Single-residue variants of a minibinder against a Streptomyces acyl carrier protein

The target is an acyl carrier protein from Streptomyces: MDRDSVTRTGPATGPQHTSAQSTGTEDRLRRVWARLLRHEEIGPDAEFFESGGSSLLASRLLMRVRREFGVELTLEEVYEHRTLRQMAALVDAGAPRAGAAA

The starting design is a 91-residue minibinder: SNLNDKKLHWTKEDTLELIEKFHTFFLKLLERYKRTGDRGILNFVKVNFEDLERYVKYYLKKHPSAEVKDLFEKNKKEFLKELKEAEAAHN

Computed backbone of the complex, before any changes:
């Protein structure tokens, strides 16, 4: 199927995504996902476990997120908030730099 | 192999934490399966437990550790018991 919006990451992407815009967190998280999942075609609605992810890869993802964003997600949160966009939103909401929450 | 795997260094403490976090996670998912009957959950747990076991065996081959081995074997025993109980609840 050629309806795969994640396959077109080239310069023709433009700002015409359905969301207002991707966040810096989403872009950085996308790169982490791409390295772990070994492909670059990851849209904001791509689901981690349907994109070749596993619980082991999710644990590696959580370590990278802790290191890069200072946010400690759980495996349960990855299982529940499974898209790139959703996970980026969790990272933004839990960032200790923004609220001194943790 | 993926080049990112070469750069991720798992200490003994990281590995022990991984084993405990997976155990808690899998038991929570099995409890959800018992309540819902969602076979996708059951399949997810089985596949990912096998992945964890493969990783632990790989780790122990490179970094022998009685503590890691004993923790994983203890958790595996409990997991297999809970898996059988969860399967019986819907089969």
């Amino acid at each position: 199927m050629d309806r795969d919006s994640v396959t077109r990451t080239g310069p023709a992407t433009g700002p015409q995504h359905t969301s207002a815009q991707s966040t810096g967190t989403e872009d950085r998280l996308r790169r982490v996902w791409a390295r772990l999942l070994r492909h670059e075609e990851i849209g904001p609605d791509a689901e981690f476990f349907e994109s070749g992810g596993s619980s082991l890869l999710a644990s590696r993802l959580l370590m990278r997120v802790r290191r890069e964003f200072g946010v400690e997600l759980t495996l349960e949160e990855v299982y529940e908030h499974r898209t790139l966009r959703q996970m980026a939103a969790l990272v933004d909401a839990g960032a200790p730099r923004a609220g001194a929450a943790a | 192999s993926n080049l990112n795997d070469k750069k991720l260094h798992w200490t003994k403490e990281d590995t022990l934490e991984l084993i405990e976090k997976f155990h808690t996670f899998f038991l929570k998912l099995l409890e959800r399966y018992k309540r819902t009957g969602d076979r996708g959950i059951l399949n997810f747990v089985k596949v990912n437990f096998e992945d964890l076991e493969r990783y632990v065996k790989y780790y122990l081959k490179k970094h022998p550790s009685a503590e890691v081995k004993d923790l994983f074997e203890k958790n595996k025993k409990e997991f297999l018991k809970e898996l059988k109980e969860a399967e019986a609840a819907h089969n």

All structures and effects on binding described here are computed estimates, and none has been measured.

The starting design serves as the first template. W10F shrinks a binder loop tryptophan that rests against target Ser59, Arg60 and Met63. Predicted binding holds steady. Phe10 keeps Arg60 and Met63 but loses Ser59, so the smaller ring appears to cover enough of this patch. The replacement is not retained.

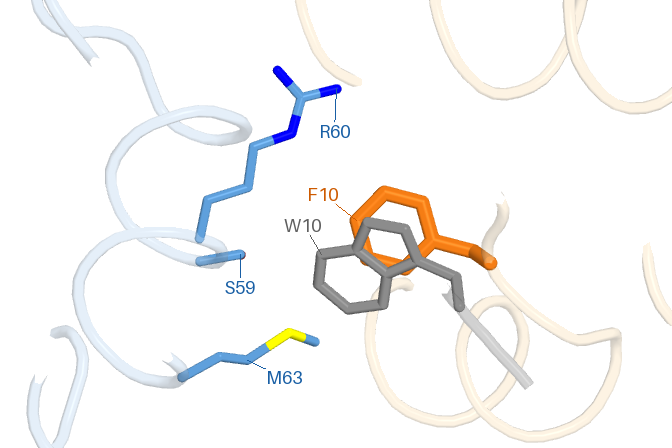
W10F with target Ser59, Arg60 and Met63, showing the old side chain in gray, the new one in orange and target residues in blue. In every panel, a dashed line is a polar contact in that particular model; only those that persist from model to model count as bonds in the text.

L18V shortens a leucine in the binder's first helix that only grazes target Leu56 and Ser59. Once it is made, the binder is expected to grip about as tightly as the template. Val18 brushes target Ser59 and Met63, while binder Trp10 gains contact with Leu56. Both side chains seem marginal to the interface, and Leu18 stays.

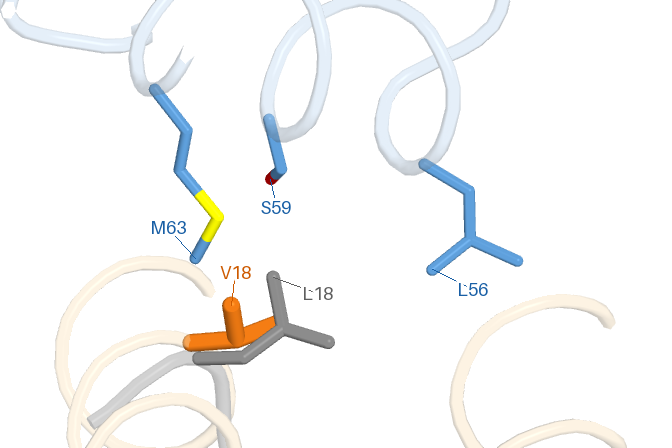
L18V with target Leu56, Ser59 and Met63.

N4M replaces an asparagine in the binder's N-terminal loop that lies against target Arg35. For this design, expected binding is on par with the template's. Met4 finds no stable partner, which suggests that the Arg35 contact contributes little. The template is unchanged.

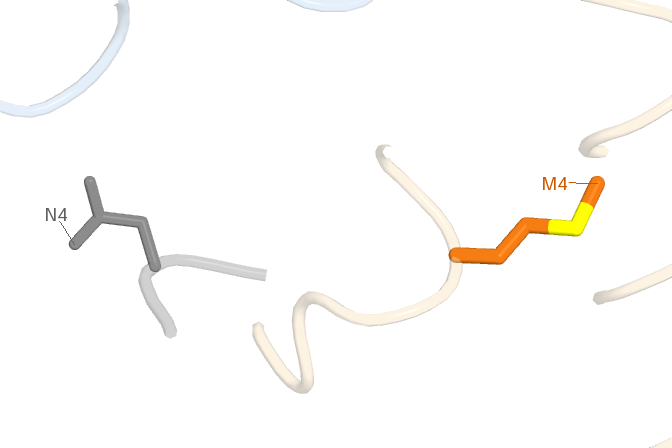
N4M, with the earlier binder superimposed on the new pose.

N4D puts a negative charge at the same loop position, again replacing the asparagine beside target Arg35. Judged against the template, it confers no appreciable change in predicted binding. Asp4 forms a salt bridge with target Arg38, but an ion pair on a loop may barely repay its cost in lost hydration and mobility. Asn4 is kept.

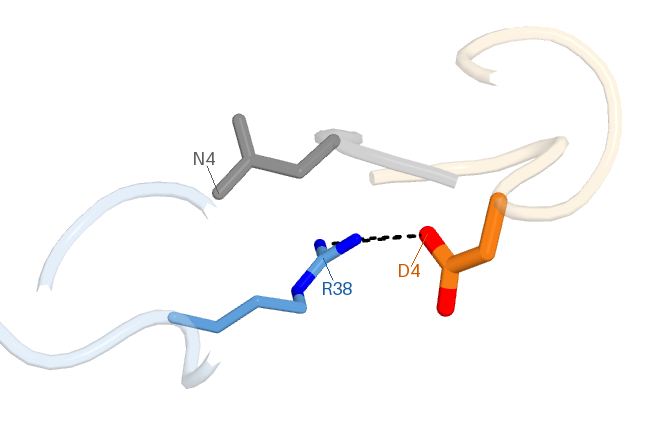
N4D with target Arg38, the earlier binder superimposed on the new pose.

R32N removes an arginine in the binder's first helix that forms a salt bridge with target Glu80. This design is predicted to bind about as well as the template. The shorter, neutral Asn32 hardly reaches Glu80, so the charge pair appears dispensable. The template keeps Arg32.

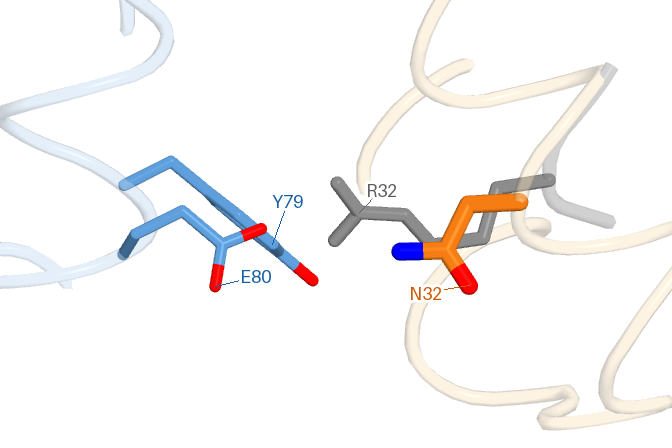
R32N with target Tyr79 and Glu80.

F44L replaces a phenylalanine in the binder's second helix that nestles against target Phe49 and Tyr79. Predicted binding drops sharply. The complex can no longer be modelled reliably, so the contacts of Leu44 are unknown. A broad, flat ring probably fits these aromatic neighbours in a way that branched leucine cannot, and Phe44 stays.

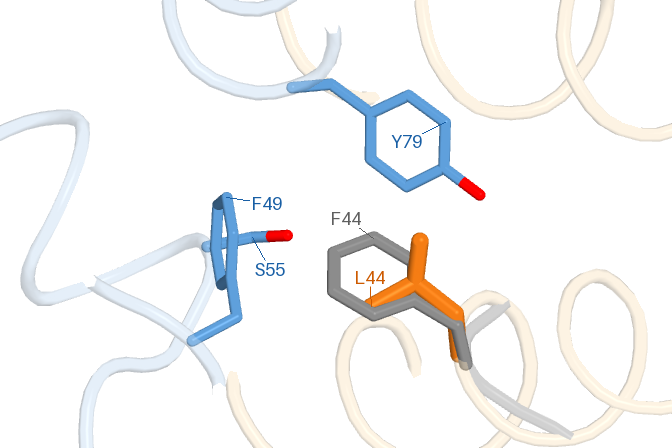
F44L superimposed on the earlier design's pose, with target Phe49, Ser55 and Tyr79.

N2S changes a loop residue near the binder's N terminus that has no persistent contact with the target. With serine in place, the modelled grip is about as tight as the template's. Ser2 likewise stays unengaged, consistent with a position outside the interface, and it is not carried forward.

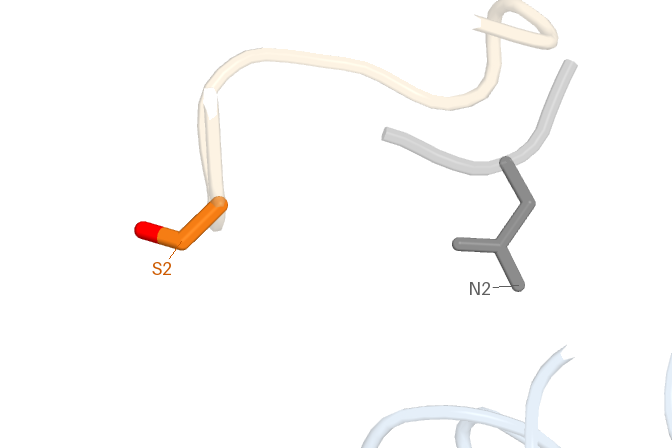
N2S, with the earlier binder superimposed on the new pose.

D14N neutralizes an aspartate in the binder's first helix that lightly touches target Met63. Binding for this design is expected to match the template's. Asn14 makes no lasting target contact, so neither the charge nor the light touch seems important here. Asp14 remains.

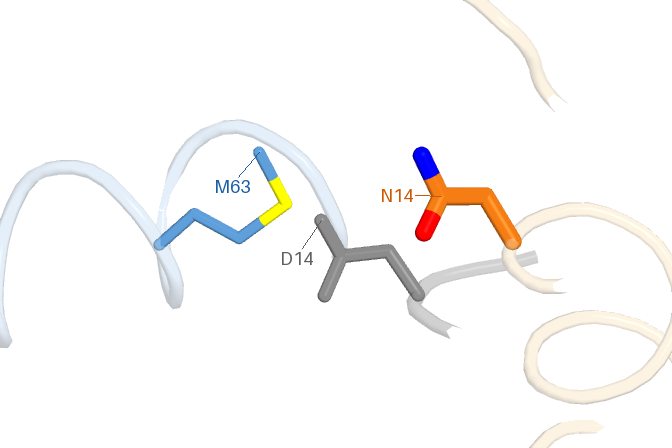
D14N with target Met63.

L29E introduces a carboxylate in the binder's first helix, where leucine sits against target Tyr79. Relative to the template, it confers greatly diminished predicted binding. No dependable bound arrangement emerges from which to read new contacts. The likely cause is the loss of a nonpolar partner for the tyrosine ring, together with the cost of shielding a charge from water. Leu29 is kept.

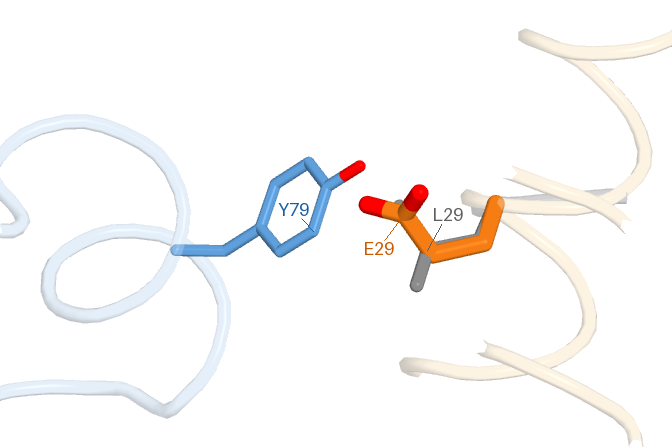
L29E superimposed on the earlier design's pose, with target Tyr79.

Y55V replaces a tyrosine in the binder's second helix that leans on target Leu56. This design is predicted to bind less well. Val55 still contacts Leu56, but binder Phe22 no longer does. The larger ring may support better packing around this leucine, and valine is also less suited to a helix. Tyr55 stays.

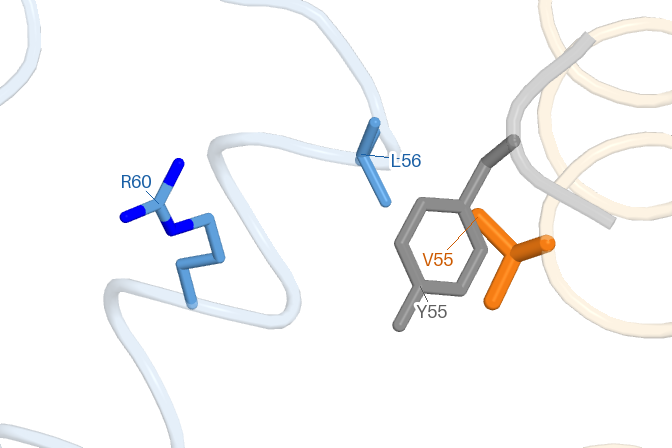
Y55V with target Leu56 and Arg60.

D5V puts a nonpolar side chain in the binder's N-terminal loop, where aspartate forms a salt bridge with target Arg60. Predicted binding rises. Val5 has no consistent target contact, but binder Trp10 now lies against target Leu56. Releasing the salt bridge may let the loop settle more favorably, although the same Trp10 contact appears with L18V without benefit, so the contacts do not fully explain the gain. This design becomes the template.

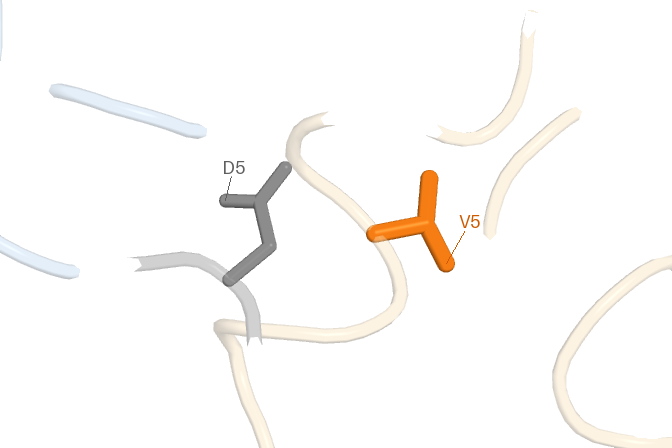
D5V, with the earlier binder superimposed on the new pose.

F22N places a small amide in the binder's first helix, where phenylalanine presses against target Ser55, Leu56 and Leu75. Once it is made, the binder is predicted to grip far more tightly than the template. Asn22 hydrogen bonds to target Ser55 and Ser59. Elsewhere, binder Leu3 meets target Leu57, binder Glu17 forms a salt bridge with target Arg66, and binder Phe25 reaches Ser55, while binder Leu8 leaves target Arg60. The amide probably satisfies serine hydroxyls that a phenyl ring cannot, and its smaller size may let the surfaces fit more closely. The template now carries D5V/F22N.

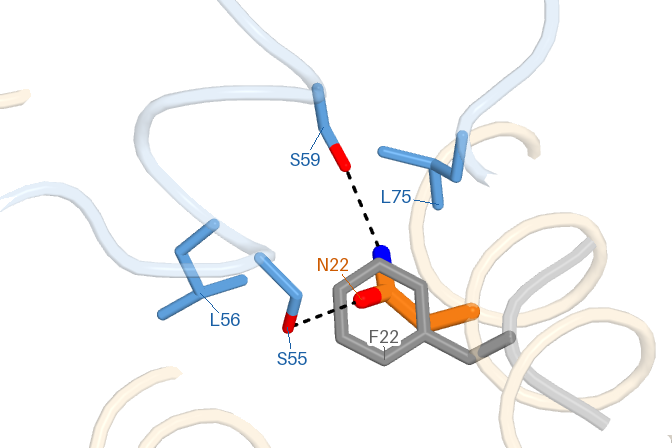
F22N with target Ser55, Leu56, Ser59 and Leu75.

L3V shortens a binder loop leucine that, in this template, contacts target Leu56 and Leu57. For this design, expected binding is level with the template's. Val3 has no regular target partner, while binder Leu18 gains contact with Leu56. Either that compensates or the loop contact matters little. Leu3 is retained.

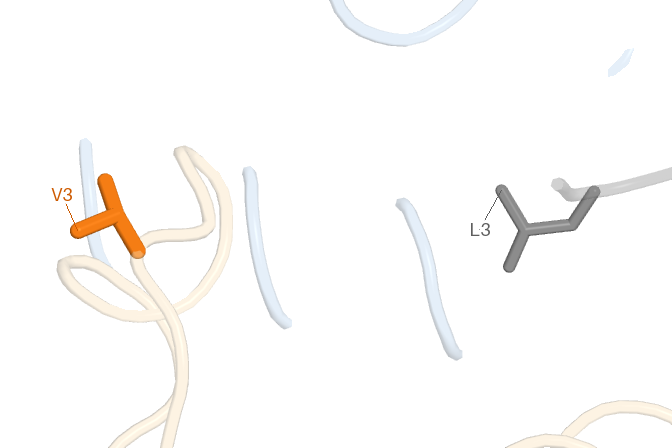
L3V, with the earlier binder superimposed on the new pose.

F26R puts a long, charged side chain in the binder's first helix, where phenylalanine only skims target Ser55. Judged against the template, it confers much weaker predicted binding. Arg26 makes no stable target contact, and Ser55 loses its hydrogen bond with binder Asn22, its packing with binder Phe25 and its backbone hydrogen bond with binder Asn48. New contacts from binder Leu18 and Asp51 to target Leu56, and from binder Phe44 to Ser55, do not make up for this. Phe26 probably acts indirectly by holding its neighbours in position, and it stays.

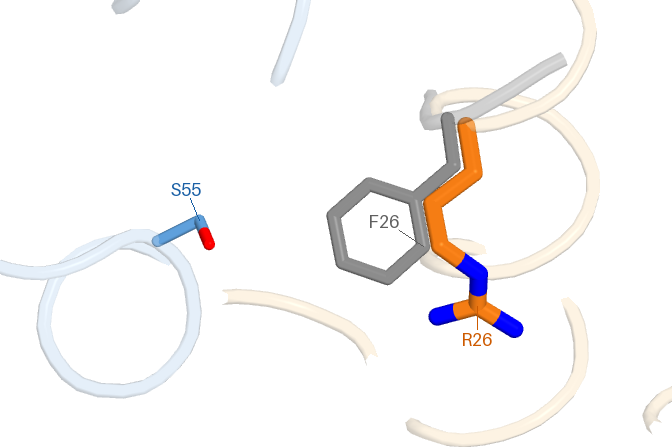
F26R with target Ser55.

N22G removes the side chain in the binder's first helix that hydrogen bonds to target Ser55 and Ser59. The resulting design is predicted to bind more weakly. Gly22 loses those bonds and makes only glancing contact with target Leu75. Taken with the phenylalanine result, this suggests that asparagine contributes polar pairing as well as reduced bulk, though glycine may also loosen the helix. Asn22 is kept.

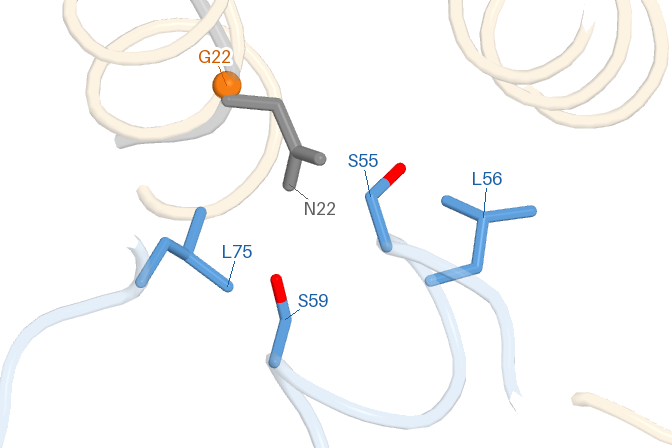
N22G with target Ser55, Leu56, Ser59 and Leu75.

R32N is now made on the D5V/F22N template, where binder Arg32 still pairs with target Glu80. Modelled binding holds steady. Asn32 has no sustained target contact, so the salt bridge seems to add little in either background. The replacement is not adopted.

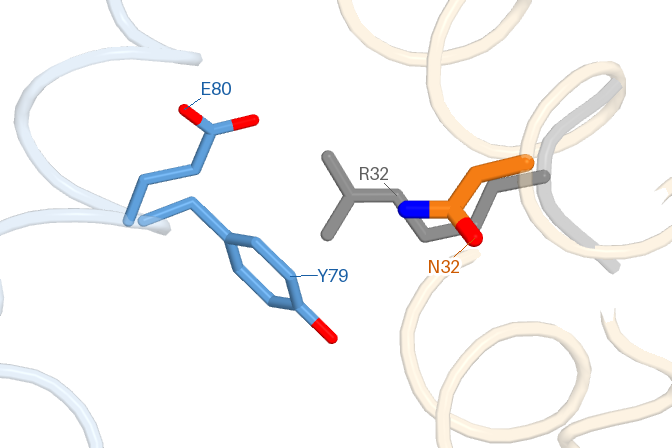
R32N with target Tyr79 and Glu80.

The best design overall carries D5V/F22N, has a confidently modelled interface and is predicted to bind far better than the starting design: SNLNVKKLHWTKEDTLELIEKNHTFFLKLLERYKRTGDRGILNFVKVNFEDLERYVKYYLKKHPSAEVKDLFEKNKKEFLKELKEAEAAHN

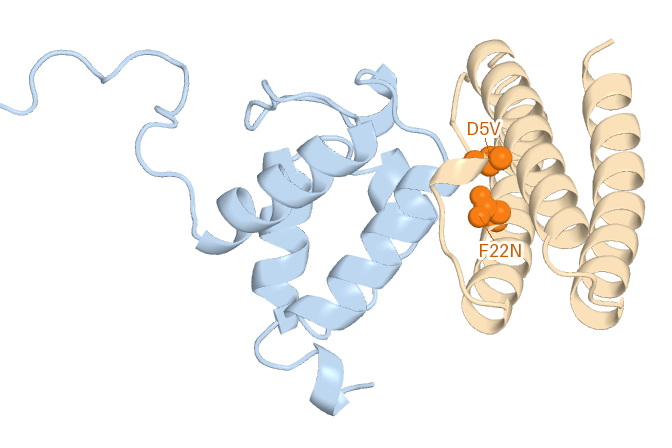
The whole final complex, with the target in pale blue, the binder in pale orange and the side chains that differ from the start as orange spheres.

The predictions favor a binder that gives the target's serines polar partners and its nonpolar side chains close packing. At binder position 22, asparagine pairs with target Ser55 and Ser59 and is preferred to both phenylalanine and glycine. Around target Tyr79, the favored binder residues are a nonpolar leucine at 29 and an aromatic ring at 44, which also meets target Phe49. Tyrosine is preferred to valine at binder position 55, against target Leu56, and binder Phe26 appears to support the Ser55 site despite little direct contact. Binder Phe25 and Asn48 also engage that site, although no replacement tests them.

The changes to avoid are a charge in place of binder Phe26 or Leu29, a smaller aliphatic residue at 44 or 55, and loss of the amide at 22. Binder positions 2, 3, 4, 10, 14, 18 and 32 tolerate the replacements tried. A salt bridge alone is a poor guide to predicted affinity: gaining one with target Arg38 or losing one with target Glu80 changes little, and at binder position 5, valine is favored over the aspartate that pairs with target Arg60.